Nanobody contacts with a Lactobacillus DUF6933 domain

The site on this DUF6933 domain-containing protein, from an unclassified Lactobacillus, is a largely helical surface where nonpolar side chains lie among acidic, basic and small polar ones. A binder has to cover the nonpolar parts without stranding the polar groups that it cuts off from water. All structures and outcomes here are computed: a predicted interface, not an assay, decides how each variant fares.

Target sequence: MIIYATKQTFERYKIVEPQNLSDPIKRELAEQTVQQEATDSLPEWGAKIFYFDRRKCLQLSNFASKFTLFLFDIKLADMDDLGSFIVTYLLRLYDGDTKMLAALHKMFEASPVVVFDRLKNRNVIATLNFAQREVVDEKYDLYDFFEGNVLNTLKINRFVNFRRLVTIKLNDKRKYIYPGERFRELLVERYR

Starting nanobody: QVQLVESGGGLVQAGGSLRLSCAASGRTFSVKAMGWFRQAPGKEREFVAAIIWRVDFTYYADSVKGRFTISRDNAKNTVYLQMNSLKPEDTAVYYCAAKLGSFAFRSSGAYDYWGQGTQVTVSS

Here is the predicted structure of the unmutated complex.
């Protein structure tokens, strides 16, 4: 899995590019992963930092589907284990969906490591910025997802992927989709 | 290096319960997930349960869901498998495993460290 992070995200989370990893085994694996997966939008994600309730948080958006995870209160140390957060949310969001759960496990086995690189794709940057502005800053109020003093982050991510329509271009036409349904469609087809 | 030691296996009657323990020692701070696998005679090693350490998320094989519970004690660096409503088909050697990677956790090949195993025998 390749995560292309914005400049600010790299700086604030002190991310290291694949070619600059100090461990030669990790460096070779990261470079191979980028080379093998960089032309396939399904294992490719964009990452952008945001702030909520005075905490550093991370937005992840899938290139192929615009499927998005809002991860809250992500520490520098959590970047070494970001895969645990991704796996947990994916398995919870699709709980009870036997076909999608099977496809997710095949994806985890096929792309078993998280690799960071710099985000340069203008369309992905624009998608991240628009979603963050709409969900975090302007149209929706994340404070409505508090249940007592606890933020219901699973409900936020379920809403974003299954109740918020986004546009994609298919065959030069704009189409409205739910990102969670599009992501499922692509994975179930890939890992049939 | 991480060392894993299982305990709590034995002989039990069908419908009974056992609790397996897996004590971890060494460089346990690098462990991302721990799992239980089992192997019956003449069969391939199969996934039973896993716990993802950082986020305290648990996952079960369909054959054990609702009967088995994986849990942890951070103070003791120990993972437990509570096995209830045991059946003769649960008879196997149970292995504890630990992984340093973040993703695949149902495949035995994803795990870097293994215990010696503990025998569980369920009589009818």
């Amino acid at each position: 899995m390749i995560i292309y992070a914005t400049k600010q995200t790299f700086e604030r989370y002190k991310i290291v590019e694949p070619q600059n990893l100090s461990d030669p085994i990790k460096r070779e694996l990261a470079e191979q992963t980028v080379q093998q997966e960089a032309t396939d939008s399904l294992p490719e994600w964009g990452a952008k930092i945001f702030y909520f309730d005075r905490r550093k948080c991370l937005q992840l958006s899938n290139f192929a589907s615009k499927f998005t995870l809002f991860l809250f209160d992500i520490k520098l140390a959590d970047m070494d284990d970001l895969g645990s957060f991704i796996v947990t949310y994916l398995l919870r969001l699709y709980d009870g969906d036997t076909k999608m759960l099977a496809a997710l496990h095949k994806m985890f086995e096929a792309s078993p490591v998280v690799v960071f690189d710099r985000l340069k794709n203008r369309n992905v940057i624009a998608t991240l910025n628009f979603a963050q502005r709409e969900v975090v800053d302007e149209k929706y109020d994340l404070y409505d997802f508090f249940e007592g003093n606890v933020l219901n982050t699973l409900k936020i991510n379920r809403f974003v992927n299954f109740r918020r329509l986004v546009t994609i271009k298919l065959n030069d036409k704009r189409k409205y989709i739910y990102p969670g349904e599009r992501f499922r469609e692509l994975l179930v087809e890939r890992y049939r | 290096q991480v060392q894993l030691v299982e305990s709590g296996g034995g002989l039990v009657q069908a419908g009974g319960s056992l609790r397996l323990s897996c004590a971890a020692s060494g460089r346990t701070f690098s462990v991302k997930a721990m799992g239980w696998f089992r192997q019956a005679p003449g069969k391939e090693r199969e996934f039973v349960a896993a716990i993802i350490w950082r986020v305290d998320f648990t996952y079960y094989a369909d054959s054990v869901k609702g009967r088995f519970t994986i849990s942890r004690d951070n103070a003791k660096n120990t993972v437990y498998l509570q096995m209830n409503s045991l059946k003769p088909e649960d008879t196997a050697v149970y292995y504890c495993a630990a992984k340093l990677g973040s993703f695949a956790f149902r495949s035995s090949g994803a795990y870097d460290y293994w215990g010696q195993g503990t025998q569980v025998t369920v009589s009818s």

Residues are numbered sequentially along each chain, not by an antibody scheme. Mutations are always in the nanobody, and each variant is built on and compared with the parent, the best design so far.

Variant 1. Phe57Trp and Phe105Arg replace two aromatic residues. Phe57 in CDR2 lies against target Thr88, Leu91 and Arg92, and Phe105 in CDR3 against target Val87, Leu91 and His105. Modelled with the target, the variant is seemingly a much weaker binder, with no reliable placement. Arginine may bring charge onto a nonpolar patch, or tryptophan may be too bulky.

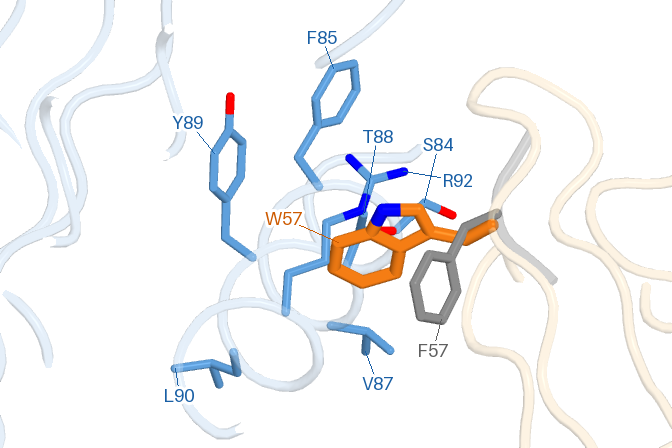
Phe57Trp is laid onto the parent's pose near target Thr88 and Arg92, with the old side chain gray, the new one orange and target residues blue. In every panel, a dashed line is a polar contact in that particular model; the text counts only contacts that most of the models share.

Variant 2. Ile52His changes a CDR2 residue touching target Ser84 and Val87, and Ser102Leu a CDR3 residue touching target Gly83. Relative to the parent, the pair is predicted to weaken the association greatly. The binding mode becomes uncertain. Histidine may be too polar beside the valine, or leucine may lack room so near the target backbone.

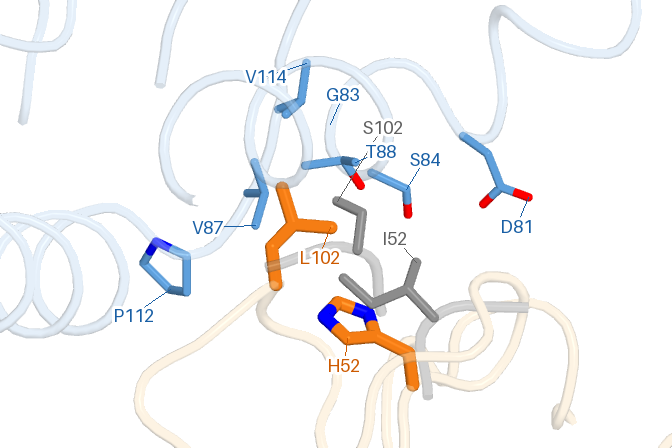
Ser102Leu and Ile52His are shown with target Gly83, Ser84 and Val87.

Variant 3. Phe103Leu and Arg106Trp both fall in CDR3. Phe103 reaches target Met1, Gly83, Val87, Phe108 and Pro112 through Val114, while Arg106 meets only target His105. The mutations yield a binder predicted to grip far more firmly, and it becomes the parent. Leu103 keeps target Gly83, Phe108, Pro112 and Val114. Trp106 spreads across target Val87, Leu91, His105 and Phe108 and hydrogen-bonds to Glu109, and nanobody Lys65 gains a salt bridge to target Asp95. An indole suits a nonpolar patch with a polar rim, which plausibly explains the gain, though neither mutation is tested alone.

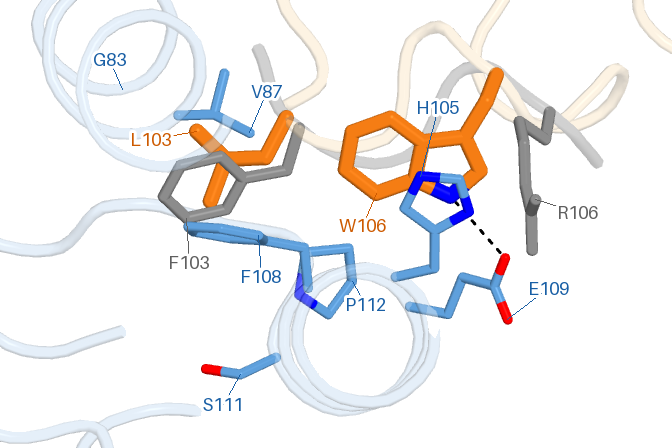
Phe103Leu and Arg106Trp are shown with target Val87, His105, Phe108, Glu109 and Pro112.

Variant 4. Arg54Lys and Phe57His alter CDR2, where Arg54 forms a salt bridge with target Asp78 and rests on Phe85, and Phe57 covers target Thr88, Leu91 and Arg92. In the model, this variant appears to bind much more weakly and cannot be positioned with confidence. Lysine preserves the charge, so the smaller, more polar ring at 57 is a reasonable suspect.

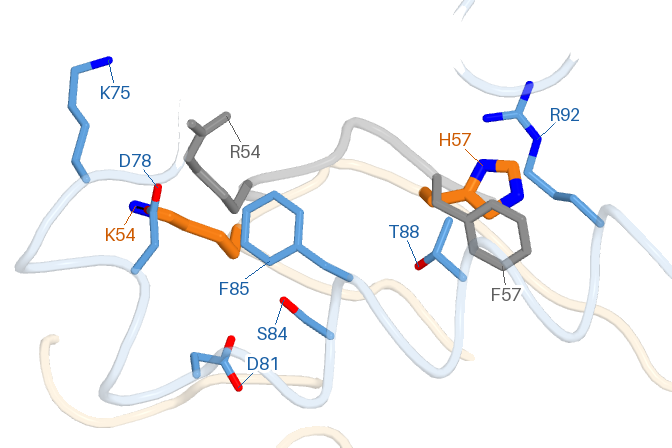
Arg54Lys and Phe57His are shown with target Asp78, Phe85, Thr88 and Arg92.

Variant 5. Ile52Phe, Lys99Ala and Leu103Phe come together. Ile52 now just grazes target Ser84 and Thr88, Lys99 in CDR3 has no lasting contact, and Leu103 sits by target Phe108 and Pro112. The set is predicted to weaken the association. Phe52 settles against target Ser84 and Thr88 and Phe103 regains its earlier contacts, while Arg54 leaves target Phe85. The added contacts do not explain the decline, although two larger rings might strain the fit.

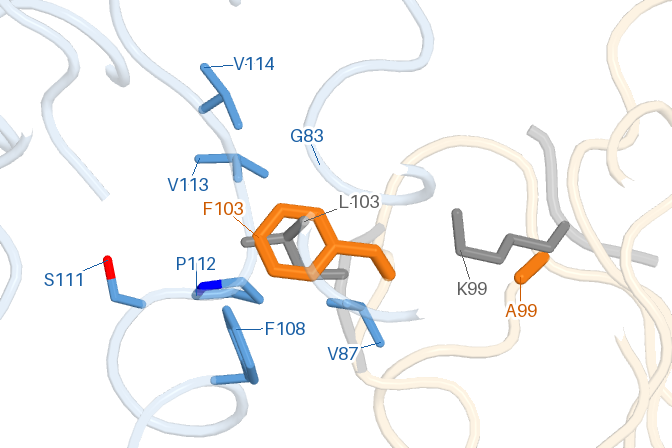
Leu103Phe and Lys99Ala are shown with target Gly83, Val87, Phe108 and Pro112.

Variant 6. Arg54Asp reverses the charge paired with target Asp78, and Val55His replaces a CDR2 contact with target Phe85 and Thr88. The resulting binder is expected to grip about as firmly as the parent, which is kept. Asp54 loses the salt bridge and sits near the like charge of target Asp81. His55 retains the valine's contacts and adds a hydrogen bond to target Ser84. Either these effects cancel or the salt bridge contributes little.

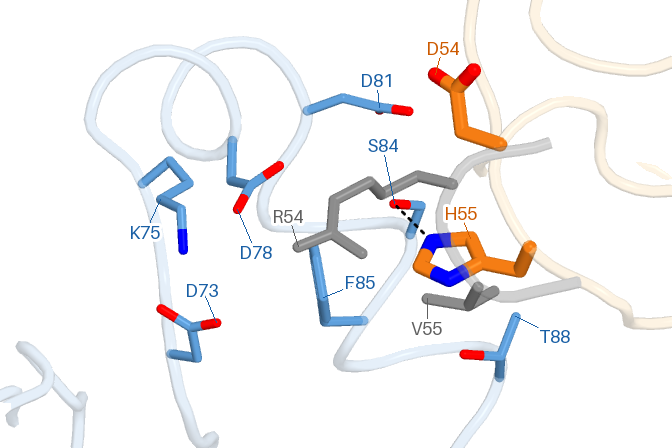
Val55His and Arg54Asp are shown with target Asp78, Asp81, Ser84 and Phe85.

Variant 7. Phe57Leu, Ser102Tyr and Trp106Phe are combined. Phe57 and Trp106 both touch target Leu91, with Trp106 also bonded to target Glu109, while Ser102 only brushes target Pro112. The modelled variant is seemingly a far weaker binder, and its pose is unresolved. Two contact residues shrink, the indole's hydrogen-bond donor disappears and position 102 gains bulk, any of which could be responsible.

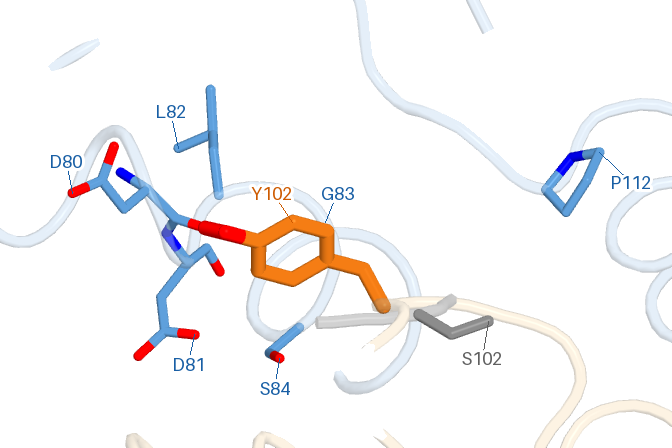
Ser102Tyr is shown with target Asp81, Gly83, Ser84 and Pro112.

Variant 8. Val55Ile, Leu103Gly and Trp106Ile change the residue over target Phe85 and Thr88 and the two that flank target Phe108. Relative to the parent, they are predicted to weaken the association sharply. Ile55 adds target Ser84, but Gly103 only skims target Pro112, and Ile106 loses target Leu91 and the bond to Glu109. Phe57 also slips off target Leu91, and Tyr59 no longer rests against target His105. Small gains elsewhere apparently cannot replace the lost nonpolar cover.

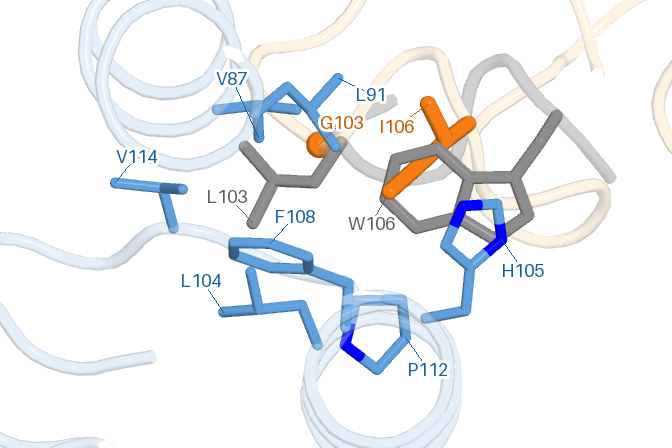
Trp106Ile and Leu103Gly are shown with target Val87, Leu91, Phe108 and Pro112.

Variant 9. Phe57Met, Tyr59Lys and Trp106Met replace three rings that meet target Leu91. Tyr59, in CDR2, also hydrogen-bonds to target His105. They yield a binder predicted to hold much less firmly, with no dependable docking geometry. Flexible chains probably reproduce the broad, rigid aromatic faces poorly, and lysine adds a charge beside the leucine.

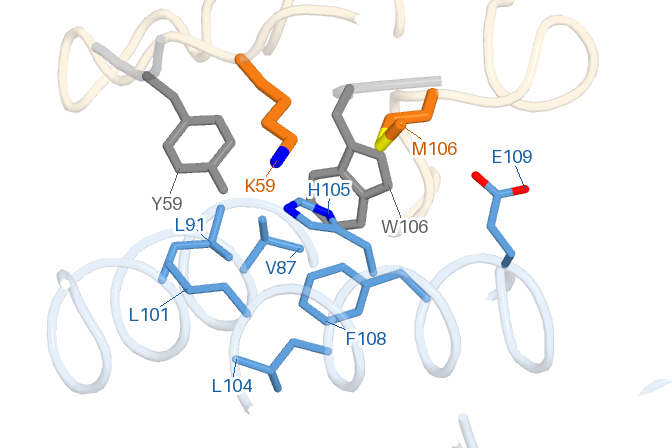
Trp106Met and Tyr59Lys are shown with target Leu91, His105, Phe108 and Glu109.

Variant 10. Phe57Tyr and Phe105Trp enlarge the ring on target Thr88, Leu91 and Arg92 and the ring on target Val87 and Leu91. Modelled in the complex, the variant looks like a weaker binder. Tyr57 keeps the same partners, and Trp105 adds target Ser84 and Thr88. The contacts offer no clear cause, though crowding or a poorly solvated hydroxyl is possible.

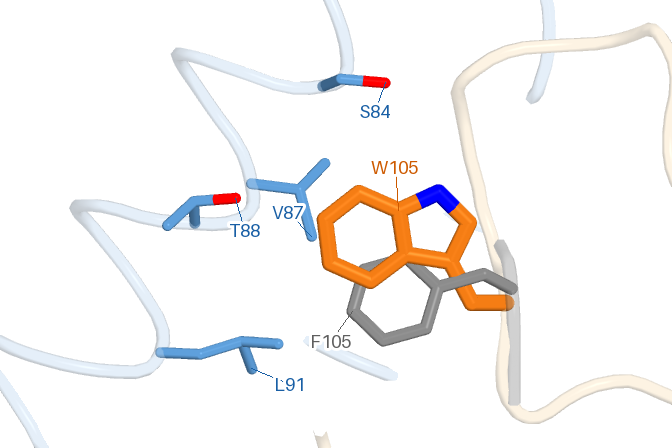
Phe105Trp is shown with target Ser84, Val87, Thr88 and Leu91.

Variant 11. Tyr59Pro and Ser102Asp replace the tyrosine on target Leu91 and His105 and the serine at the edge of target Pro112. The computed association is much weaker than the parent's, and no convincing complex emerges. Proline removes the ring and its hydrogen bond and may distort the backbone, while aspartate could be repelled by target Asp80.

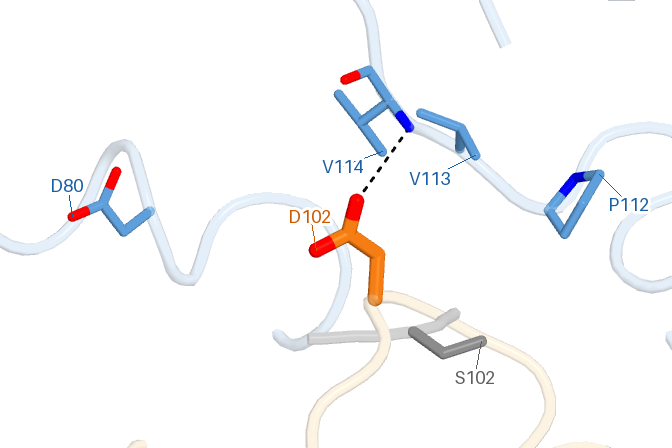
Ser102Asp is shown with target Asp80, Pro112 and Val114.

Variant 12. Ile52Leu and Phe105Leu change a light contact with target Ser84 and Thr88 and the ring over target Val87 and Leu91. The predicted grip is about as firm as before, and the parent stays. Leu52 rests on target Ser84, and Leu105 keeps only target Val87. Trp106 loses that valine, while Ala104 gains target Phe108. Both positions seem to tolerate a moderate nonpolar replacement, at least together.

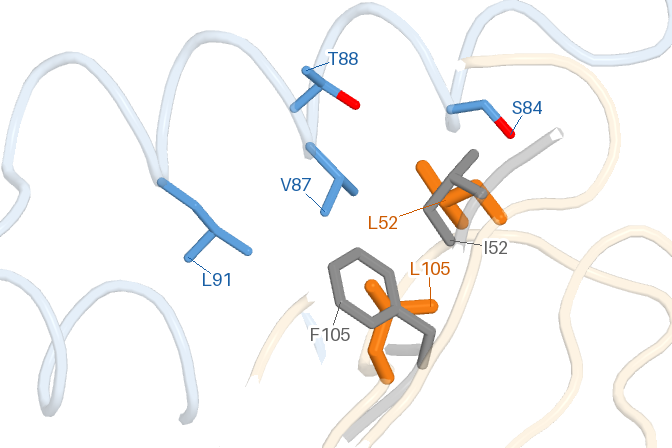
Phe105Leu and Ile52Leu are shown with target Ser84, Val87 and Leu91.

Variant 13. Ile52Gly and Leu103Ala trim the side chain near target Ser84 and Thr88 and the one against target Gly83, Phe108, Pro112 and Val114. The variant is seemingly a much weaker binder, and the model finds no trustworthy position for it. As with Gly103, a short residue probably leaves the nonpolar patch unfilled, although glycine at 52 may also loosen CDR2.

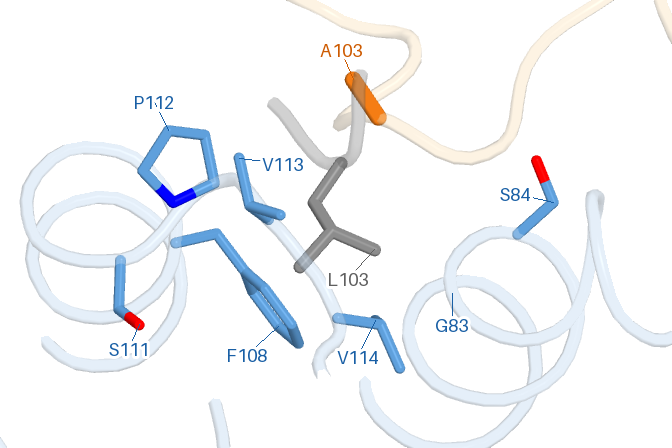
Leu103Ala is shown with target Gly83, Phe108, Pro112 and Val114.

Variant 14. Lys32Arg, Trp53Leu and Val55Leu span CDR1 and CDR2. Lys32 forms a salt bridge with target Asp80 and touches Asp81, Trp53 makes no persistent contact, and Val55 lies on target Phe85 and Thr88. The mutations are predicted to strengthen the association, and all three are carried forward. Arg32 keeps target Asp81 without the Asp80 bridge, Leu53 stays clear, and Leu55 has the valine's partners. The contacts do not account for the gain, though leucine may fit more snugly at 55.

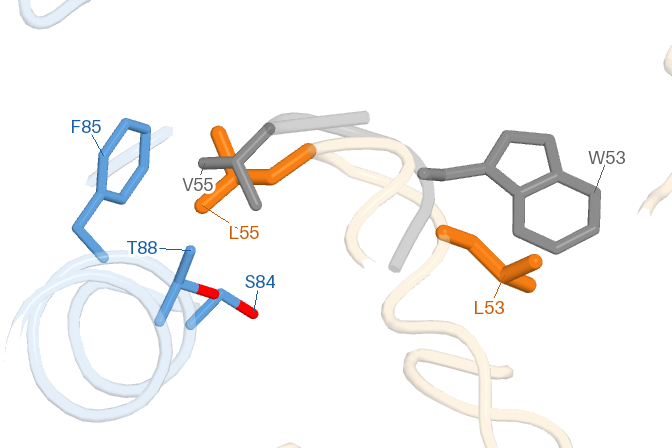
Val55Leu and Trp53Leu are shown with target Ser84, Phe85 and Thr88.

Variant 15. Phe57Lys, Tyr59Lys and Ser107Asn alter the two CDR2 rings on target Leu91 and a CDR3 serine that grazes target Glu109. They give a binder expected to grip far less firmly, and its orientation is left in doubt. The lysines likely cover the leucine poorly and bring positive charge toward target Arg92.

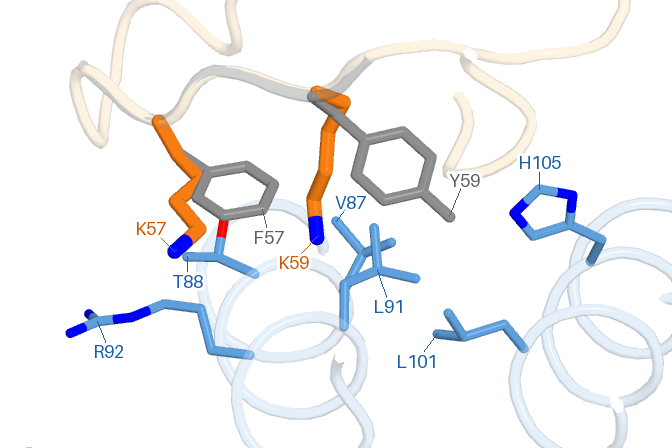
Phe57Lys and Tyr59Lys are laid onto the parent's pose near target Leu91, Arg92 and His105.

Variant 16. Ser102Pro and Ser107Val replace two CDR3 serines. In this parent, Ser102 hydrogen-bonds to target Asp81 and Ser84, and Ser107 lightly touches target Glu109. The modelled variant is seemingly a stronger binder and becomes the parent. Pro102 gives up the hydrogen bonds and nestles against target Gly83 and Ser84, while Val107 makes fuller contact with target Glu109. Proline may stiffen the loop without the reach of leucine or tyrosine or the charge of aspartate, but valine could equally supply the gain.

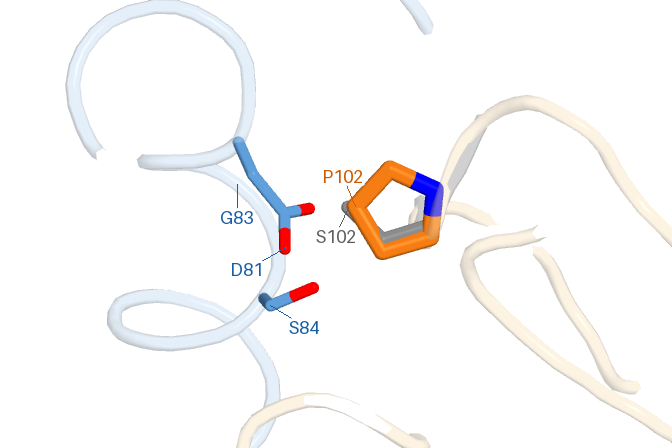
Ser102Pro is shown with target Asp81, Gly83 and Ser84.

Variant 17. Tyr59Leu, Ala104Tyr and Phe105Glu change the contact with target Leu91 and His105, a small CDR3 residue against target Glu109, and the ring on target Val87 and Leu91. Relative to the parent, they are predicted to weaken the association greatly, leaving no credible pose. Glutamate, like arginine before it, probably suits the nonpolar surface under 105 poorly. The lost Tyr59 hydrogen bond and the bulk at 104 may also count.

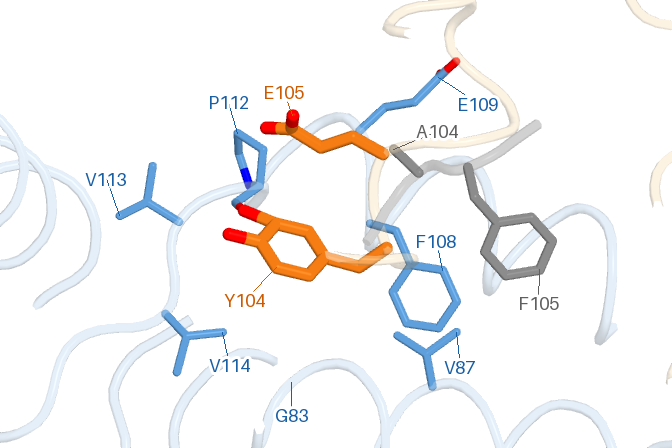
Ala104Tyr and Phe105Glu are shown with target Val87, Phe108 and Glu109.

The best design overall is variant 16, which carries Lys32Arg, Trp53Leu, Val55Leu, Ser102Pro, Phe103Leu, Arg106Trp and Ser107Val. Its interface is confidently modelled, and it is predicted to bind far better than the starting nanobody.

Final nanobody: QVQLVESGGGLVQAGGSLRLSCAASGRTFSVRAMGWFRQAPGKEREFVAAIILRLDFTYYADSVKGRFTISRDNAKNTVYLQMNSLKPEDTAVYYCAAKLGPLAFWVSGAYDYWGQGTQVTVSS

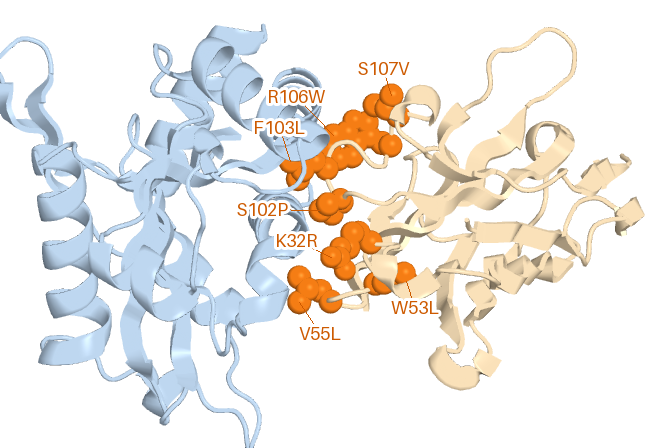
The final complex is shown with the target pale blue, the nanobody pale orange and the side chains that differ from the start as orange spheres.

The predictions favor nonpolar cover over target Val87, Leu91 and Phe108, with hydrogen bonds at the rim. On the nanobody, that means phenylalanine at 57, tyrosine at 59 bonded to target His105, leucine at 103, and tryptophan at 106 bonded to target Glu109. Every variant that replaces Phe57, Tyr59 or Trp106 fares worse, though always with other mutations present.

Around this core, the models favor moderate nonpolar residues: isoleucine or leucine at 52, leucine at 55, phenylalanine or leucine at 105, and proline at 102 together with valine at 107. Arg32 and Arg54 pair with target Asp81 and Asp78 in the final model, but the bridge from 54 appears dispensable when His55 is present. The predictions argue against charge at 57, 59 or 105, glycine or alanine at 103, and bulky or acidic residues at 102. Extra contacts from larger rings do not by themselves bring stronger predicted binding.